Mutating a minibinder against an HTH domain-containing protein

The target is an HTH domain-containing protein from Eubacteriales.

Target sequence: MSAAERRKAVLAALCARRHDTYENLAQEFSVSTRTIQRDVEELMCSYPLKTVRGRYGGGVEVEEGFYLTRKTLTLKETELLRRLCAQLEKEDRKTIDGILSRFAPW

Starting binder sequence: SLLPEDTLLIIEDVKTKSGKTVRVYMTVYRRKKNGEIVYVANVYYIEDGEYYGEIVGEFKDFEEALREAKRKFEELKREVRRLQ

Predicted complex (target, then binder):
């Protein structure tokens, strides 16, 4: 596994798990914790990752709401929500608008 | 394999005694270790940049991993409810 492939896999694991430790990732990829730390430093240039303190030598968390494979509403779900939104009271419209803003493809 | 979609993730927002909301996580994910499939279970929350929780264990059986993860997840939520 190349370093670039490993970094991509580390990112995917963090985004799925929302957090992981340097020790656990090092064991998983059969590298040193220092190597994982360097991978994370590189990833932090492009992705919203934060280091955390604690057990297992510390680790990394992913910013709340960030996902690699962004969950995107389907066309059908988006059209339904837009249609229903027009029928709702102001506060409920605000909530639906927030959902559409975050998850609709357009 | 190390596929991200092989991760079971449960999230629950739990209120402390003071009414502060703490997000508590349970994960069970599959990985290959020395040619064998194992399931790793982790339960945690993060507060002020610090990890609280534990890696519950590594299991060869998914149902055992899930059972133990759920047990520890309930314990951790109870601890959070007791926080100020």
């Amino acid at each position: 596994m190349s370093a670039a492939e490993r970094r991509k896999a580390v990112l995917a694991a963090l985004c799925a798990r929302r957090h992981d430790t340097y020790e656990n990732l090092a064991q998983e990829f059969s590298v040193s914790t220092r190597t994982i730390q360097r991978d994370v430093e590189e990833l932090m240039c492009s992705y919203p990752l934060k280091t955390v303190r604690g057990r297992y030598g510390g680790g990394v968390e992913v910013e709340e709401g960030f996902y690699l494979t962004r969950k995107t509403l389907t066309l059908k779900e988006t059209e339904l929500l837009r249609r229903l939104c027009a029928q709702l009271e102001k506060e409920d419209r605000k909530t639906i608008d927030g959902i559409l803003s975050r998850f609709a493809p357009w | 394999s190390l596929l991200p979609e092989d991760t079971l993730l449960i999230i629950e927002d739990v209120k402390t005694k003071s009414g502060k909301t703490v997000r508590v996580y349970m994960t069970v994910y599959r990985r290959k270790k020395n040619g064998e499939i194992v399931y790793v279970a982790n339960v945690y929350y993060i507060e002020d940049g610090e990890y609280y929780g534990e890696i519950v264990g590594e299991f060869k059986d998914f149902e055992e991993a899930l059972r133990e993860a759920k047990r520890k997840f309930e314990e951790l939520k109870r601890e959070v409810r007791r926080l100020q």

All structures and changes in binding described here are computed predictions, not laboratory measurements.

Were the binder to carry Tyr29→Asp, how would it fare against the template, meaning the best design so far? Binder Tyr29, in strand 2, rests against target Arg17 and hydrogen-bonds to target Asn24.

Prediction: Likely far worse, with no reliable bound structure. Aspartate could attract an arginine, but it probably lacks the reach and flat surface that let tyrosine serve both partners.

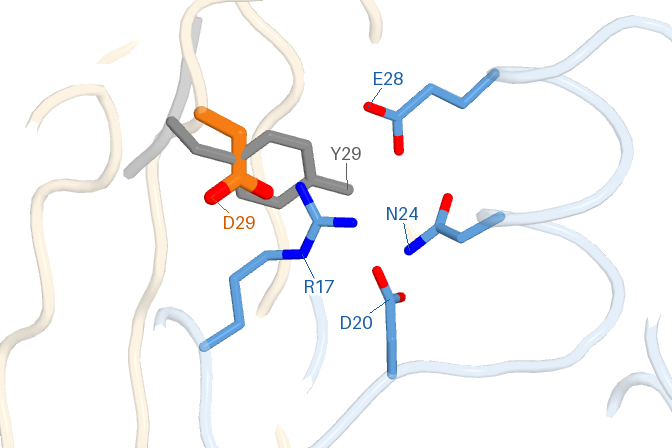
Tyr29→Asp, with the old side chain gray, the new one orange, and target Arg17, Asp20, Asn24 and Glu28 blue. Throughout, dashed lines are the polar contacts of just the one model drawn; a bond that most other predictions lack is treated as absent in the text.

Is it correct that a variant with Pro4→Ala, Gly49→Arg, Tyr51→Ser and Tyr52→Trp outperforms the template? Binder Gly49, in a loop, and Tyr51, in strand 4, pair backbone to backbone with target Arg53, and Tyr51 lies against target His19, Arg55 and Tyr56. Binder Pro4 and Tyr52 make no lasting contact.

Prediction: Yes, it does better and becomes the template. Ser51 keeps the backbone pairing, extends it to target Arg55, and hydrogen-bonds to target His19 and Arg55. Arg49 adds a bond to the backbone of target Thr51, while Ala4 stays clear. Target Arg55 also brushes binder Trp52 and trades its bond to binder Gly53 for contacts with binder Asn42, Val43 and Tyr44. The small serine may let that arginine settle closer, but no single mutation can be credited.

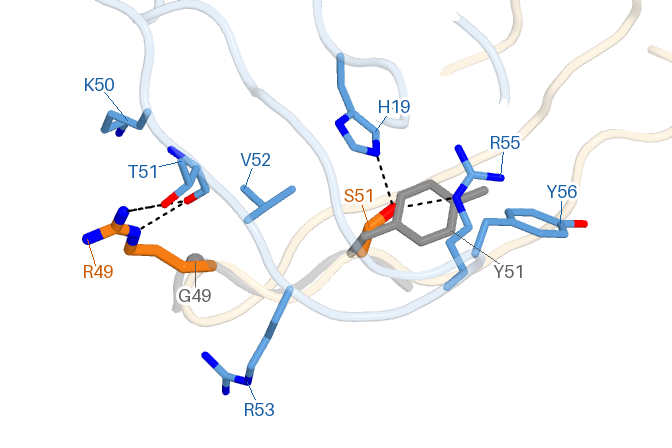
Tyr51→Ser and Gly49→Arg, with target His19, Thr51, Arg53 and Arg55.

Gain, loss or no change from Thr7→Glu and Tyr29→Glu? Binder Thr7, in strand 1, touches target Ala16, and Tyr29 spans target Arg17 and Asn24.

Prediction: A large loss, and the binder cannot be placed with confidence. Removing the tyrosine ring may be enough to explain this, so the effect of Glu7 is unknown.

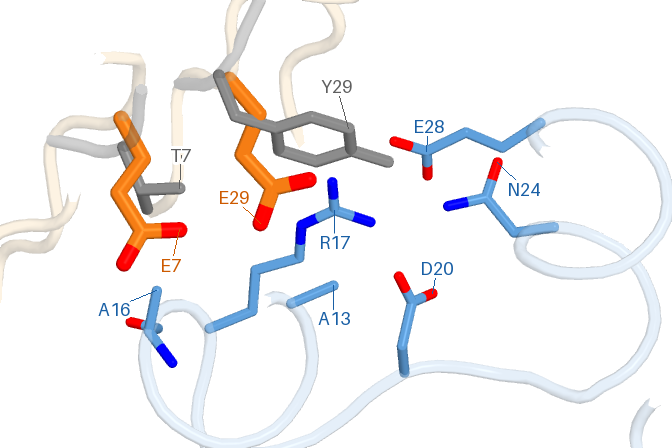
Tyr29→Glu and Thr7→Glu, with target Ala16, Arg17 and Asn24.

What do Tyr29→Gln, Lys33→Tyr, Arg49→Leu and Ser51→Tyr do to predicted binding? Tyr29 meets target Arg17 and Asn24, and Lys33, further along strand 2, grazes target Gln27. Arg49 bonds to the target backbone at Thr51 and Arg53, and Ser51 to target His19, Arg53 and Arg55.

Prediction: They greatly impair modelled binding, leaving no dependable arrangement. Glutamine is neutral, so the earlier losses may reflect the missing ring more than the added charge, although the other three mutations cloud that comparison.

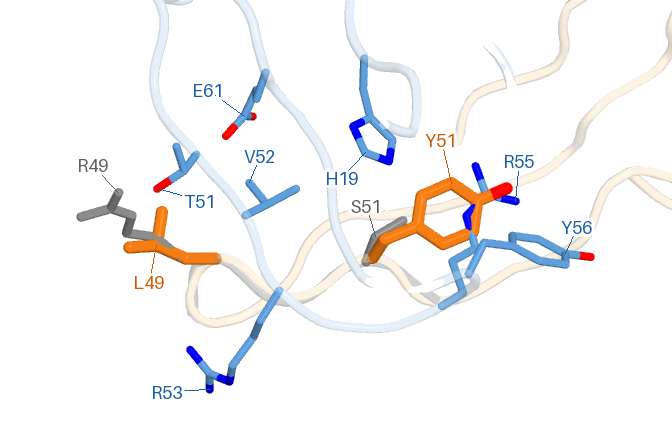
Ser51→Tyr and Arg49→Leu, with target His19, Thr51, Arg53 and Arg55.

Is a variant with Asn42→Lys, Asp48→Glu, Arg49→Trp and Glu54→Trp expected to gain or lose affinity? Asn42, in strand 3, and the backbone of Glu54, in strand 5, hydrogen-bond to target Arg55. Loop residues Asp48 and Arg49 hold target Arg53 through their backbones, and Arg49 also reaches target Thr51.

Prediction: It loses much of its predicted affinity, and its position on the target is uncertain. Lys42 might repel target Arg55, though two bulky tryptophans could also disturb the fit.

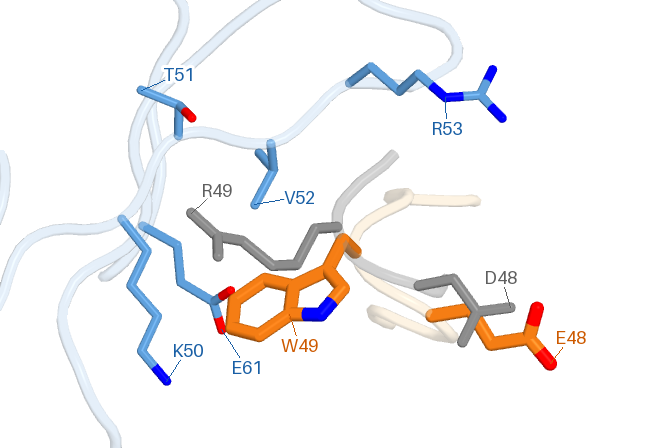
Arg49→Trp and Asp48→Glu, with target Thr51, Val52 and Arg53.

Do Tyr29→Arg and Arg30→Gln give better predicted affinity than the template has? Binder Tyr29 contacts target Arg17 and Asn24, whereas its strand neighbour Arg30 has no steady partner on the target.

Prediction: No, computed affinity is far poorer, and no trustworthy complex emerges. Arginine is long enough, but it removes the ring and would probably bring positive charge up against target Arg17.

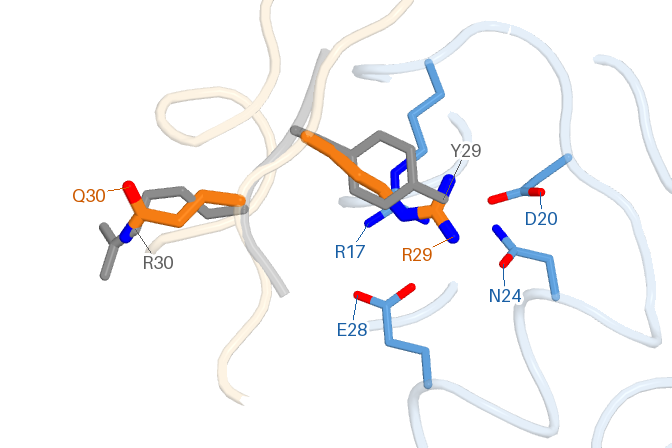
Tyr29→Arg and Arg30→Gln, with target Arg17, Asp20, Asn24 and Glu28.

Were the binder to carry Thr7→Met, Val43→Asp, Tyr44→Glu and Ser51→Glu, how would it fare? Thr7 touches target Ala16. In strand 3, the Val43 backbone bonds to target Arg55, while Tyr44 lies against target His19 and Arg55 and bonds to the target backbone at Arg17 and His19. Ser51 engages target His19, Arg53 and Arg55.

Prediction: Likely far worse, with no convincing bound position. Acids might seem suited to an arginine-rich surface, but three so close together may repel one another, and they displace a snug combination of ring and hydroxyl groups.

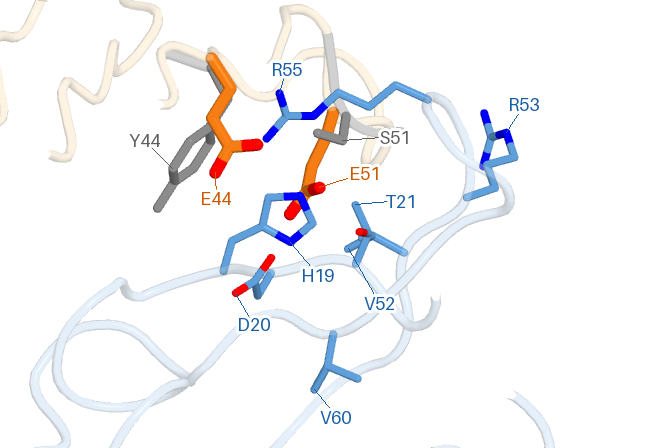
Ser51→Glu and Tyr44→Glu, with target His19, Asp20, Arg53 and Arg55.

Is it correct that Leu9→Arg, Asp48→Glu, Glu50→Asp and Trp52→Gln improve on the template? Leu9, in strand 1, leans on target Arg18. The Asp48 backbone bonds to target Arg53, Glu50 forms a salt bridge with that arginine, and Trp52 skims target Arg55.

Prediction: No, the variant falls far short, and its contacts cannot be read reliably. Arg9 may repel target Arg18, and the shorter Asp50 may miss its salt bridge; neither effect is tested alone.

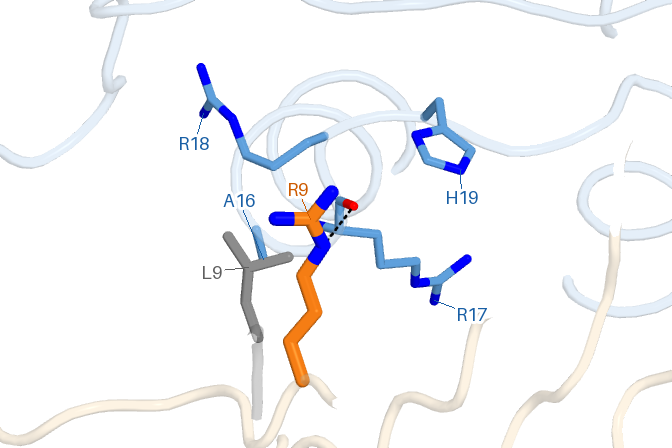
Leu9→Arg, with target Ala16, Arg17, Arg18 and His19.

Gain, loss or no change from Arg31→His? Binder Arg31, in strand 2, hydrogen-bonds to the side chain and backbone of target Asn24 and lies against target Glu28.

Prediction: A large loss, without a well-defined complex. Histidine is shorter and mostly uncharged, so it probably cannot reproduce those bonds or complement the acidic Glu28.

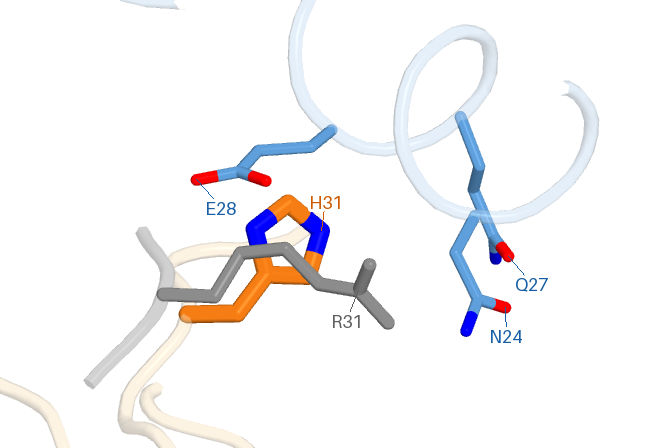
Arg31→His, with target Asn24, Gln27 and Glu28.

What does Tyr44→Gln alone do to predicted binding? The binder's Tyr44 covers target His19 and Arg55 and bonds to the target backbone at Arg17 and His19.

Prediction: It sharply impairs modelled binding. Gln44 hydrogen-bonds to target His19 and touches target Asp20, but the binder shifts. Despite some new contacts, binder Arg23 loses its salt bridge to target Glu64, Tyr25 leaves target Arg18, and Tyr29 loses its bond to target Asn24. The ring of Tyr44 appears to position the wider interface.

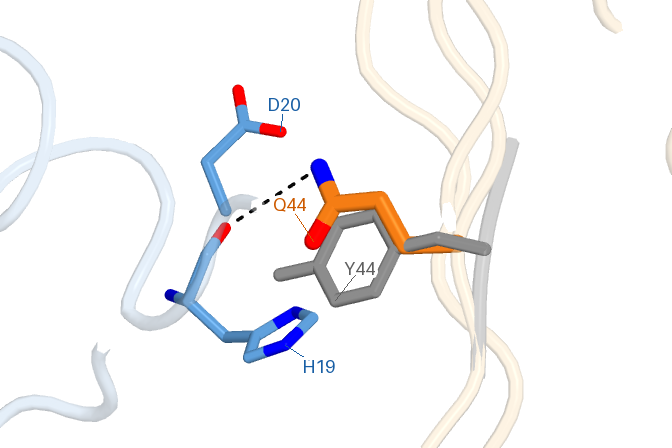
Tyr44→Gln, with target His19 and Asp20.

Is a variant with Glu58→Pro and Phe62→Tyr expected to gain or lose affinity? Binder Glu58, in a loop, only just reaches target Gln27, and Phe62, in the helix, has no persistent target contact.

Prediction: It gains predicted affinity and becomes the template. Neither new residue steadily touches the target, so the contacts do not explain the gain. Proline might stiffen the loop, but that is conjecture.

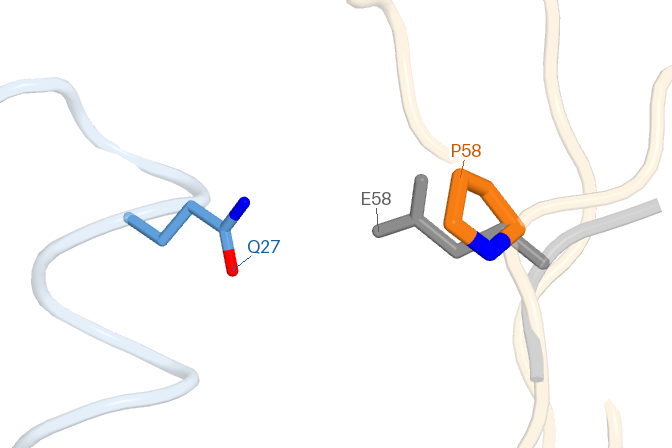
Glu58→Pro, with target Gln27.

Do Arg31→Gln and Glu54→Leu give better predicted affinity than the template has? Binder Arg31 bonds to target Asn24 and adjoins target Glu28, while the Glu54 backbone bonds to target Arg55.

Prediction: No, expected affinity is much poorer. Leu54 keeps the backbone bond, and Gln31 hydrogen-bonds to target Glu28 instead of Asn24. Given the histidine result, losing the arginine's reach and charge seems the likelier cause, though Leu54 may contribute.

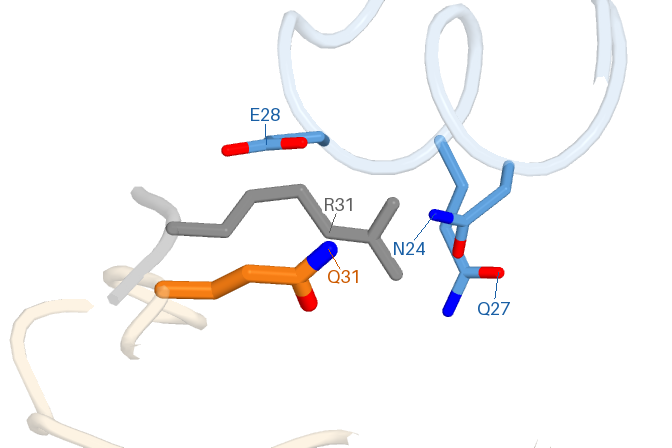
Arg31→Gln, with target Asn24, Gln27 and Glu28.

Were the binder to carry Asn42→Asp, how would it fare against the template? From strand 3, Asn42 hydrogen-bonds to target Arg55.

Prediction: Likely better, and this variant becomes the template. Asp42 forms a salt bridge with target Arg55, and binder Glu50 now touches target Gly54. Adding charge with little change in shape apparently outweighs both the nearby negative charge of target Asp20 and the loss of backbone bonds from binder Val43 and Glu54 to target Arg55.

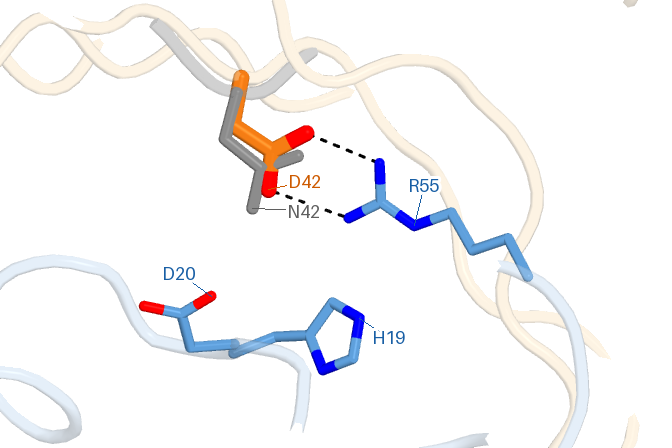
Asn42→Asp, with target His19, Asp20 and Arg55.

Is it correct that the Arg49→Ser variant outperforms the template? In this template, binder Arg49 makes only a backbone-to-backbone hydrogen bond with target Arg53.

Prediction: No, it performs on par, and the template stays. Ser49 makes the same bond, which presumably needs no long side chain.

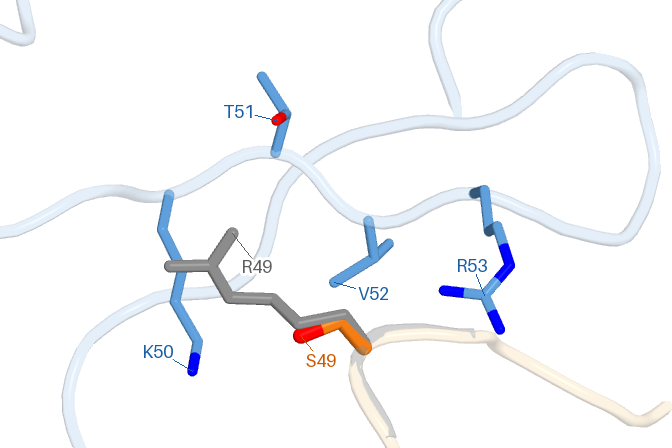
Arg49→Ser, with target Lys50, Thr51, Val52 and Arg53.

Gain, loss or no change from Arg49→Gly? This restores the starting residue where the binder loop pairs with the backbone of target Arg53.

Prediction: No real change, so Arg49 is kept. The bond survives without any side chain, suggesting that the earlier four-mutation gain owes more to its other changes than to Gly49→Arg.

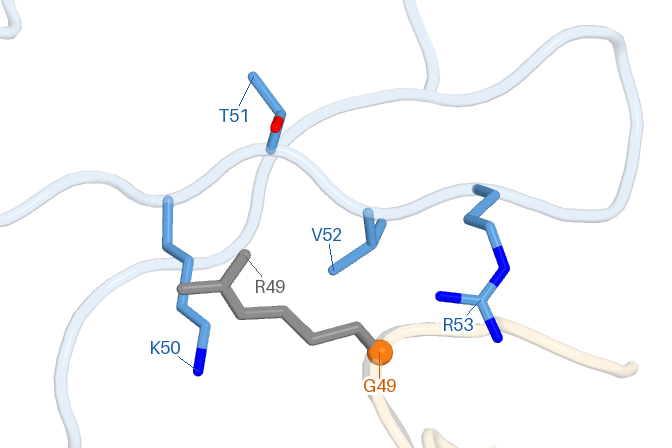
Arg49→Gly, with target Lys50 through Arg53.

What does Arg49→Gln do to predicted binding? It puts a neutral amide at the same loop position, opposite target Arg53.

Prediction: It leaves modelled binding about the same and is not carried forward. Gln49 retains the backbone bond, again pointing to the main chain as what matters here.

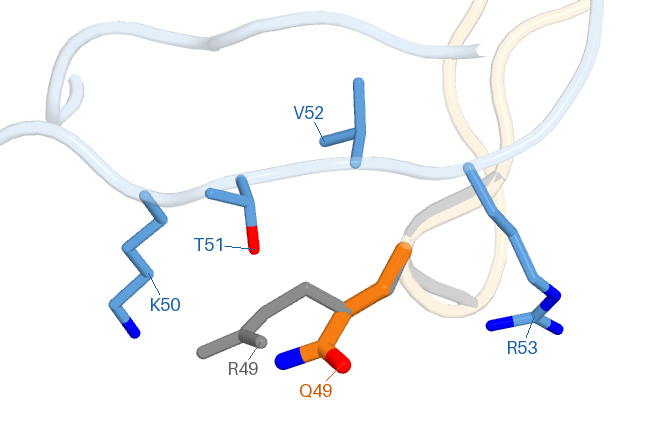
Arg49→Gln, with target Thr51, Val52 and Arg53.

Is the Val43→Ile variant expected to gain or lose affinity? Binder Val43, in strand 3, makes only glancing contact with target Arg55.

Prediction: Neither; computed affinity is roughly conserved, and the template stands. Ile43 touches target Arg55 just as lightly, although binder Glu50 loses contact with target Gly54. Both branched side chains suit a strand, which probably explains the tolerance.

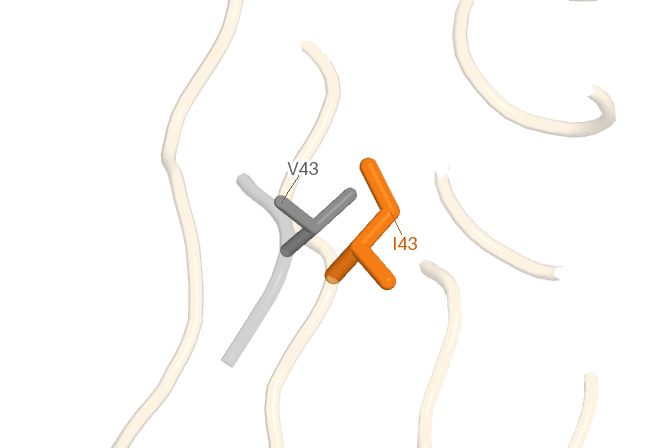
Val43→Ile, with no target residue near enough to be drawn.

The best design overall is the Asn42→Asp variant, which also inherits Pro4→Ala, Gly49→Arg, Tyr51→Ser, Tyr52→Trp, Glu58→Pro and Phe62→Tyr. It is predicted to bind far better than the starting binder, with a confidently modelled interface.

Final binder sequence: SLLAEDTLLIIEDVKTKSGKTVRVYMTVYRRKKNGEIVYVADVYYIEDRESWGEIVGPFKDYEEALREAKRKFEELKREVRRLQ

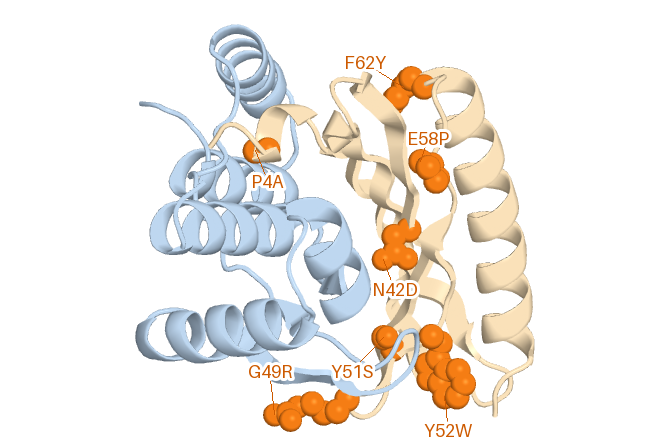
The final complex, with the target pale blue, the binder pale orange, and side chains that differ from the start as orange spheres.

Against this target, the predictions favor tyrosine at binder position 29, spanning target Arg17 and Asn24, tyrosine at 44, against target His19 and Arg55, and a long, positive arginine at 31, beside target Asn24 and Glu28. A single mutation at each of these positions causes a large predicted loss. They also favor aspartate at 42 to pair with target Arg55 and, on the weaker evidence of combined mutations, a small, polar serine at 51.

Around this core, the modelled binder sets Leu9 and Tyr25 against target Arg18, Ile46 against target His19 and Glu61, and Ile55 against target Asn24 and Tyr56. Salt bridges join binder Arg23 to target Glu64 and binder Glu50 to target Arg53. Binder position 49 seems to need only its backbone, accepting arginine, serine, glycine or glutamine, and position 43 takes valine or isoleucine. The predictions argue against giving up the rings at 29 and 44 or shortening the arginine at 31 and, more tentatively, against positive charge at 9 or 42 or a cluster of acids at 43, 44 and 51.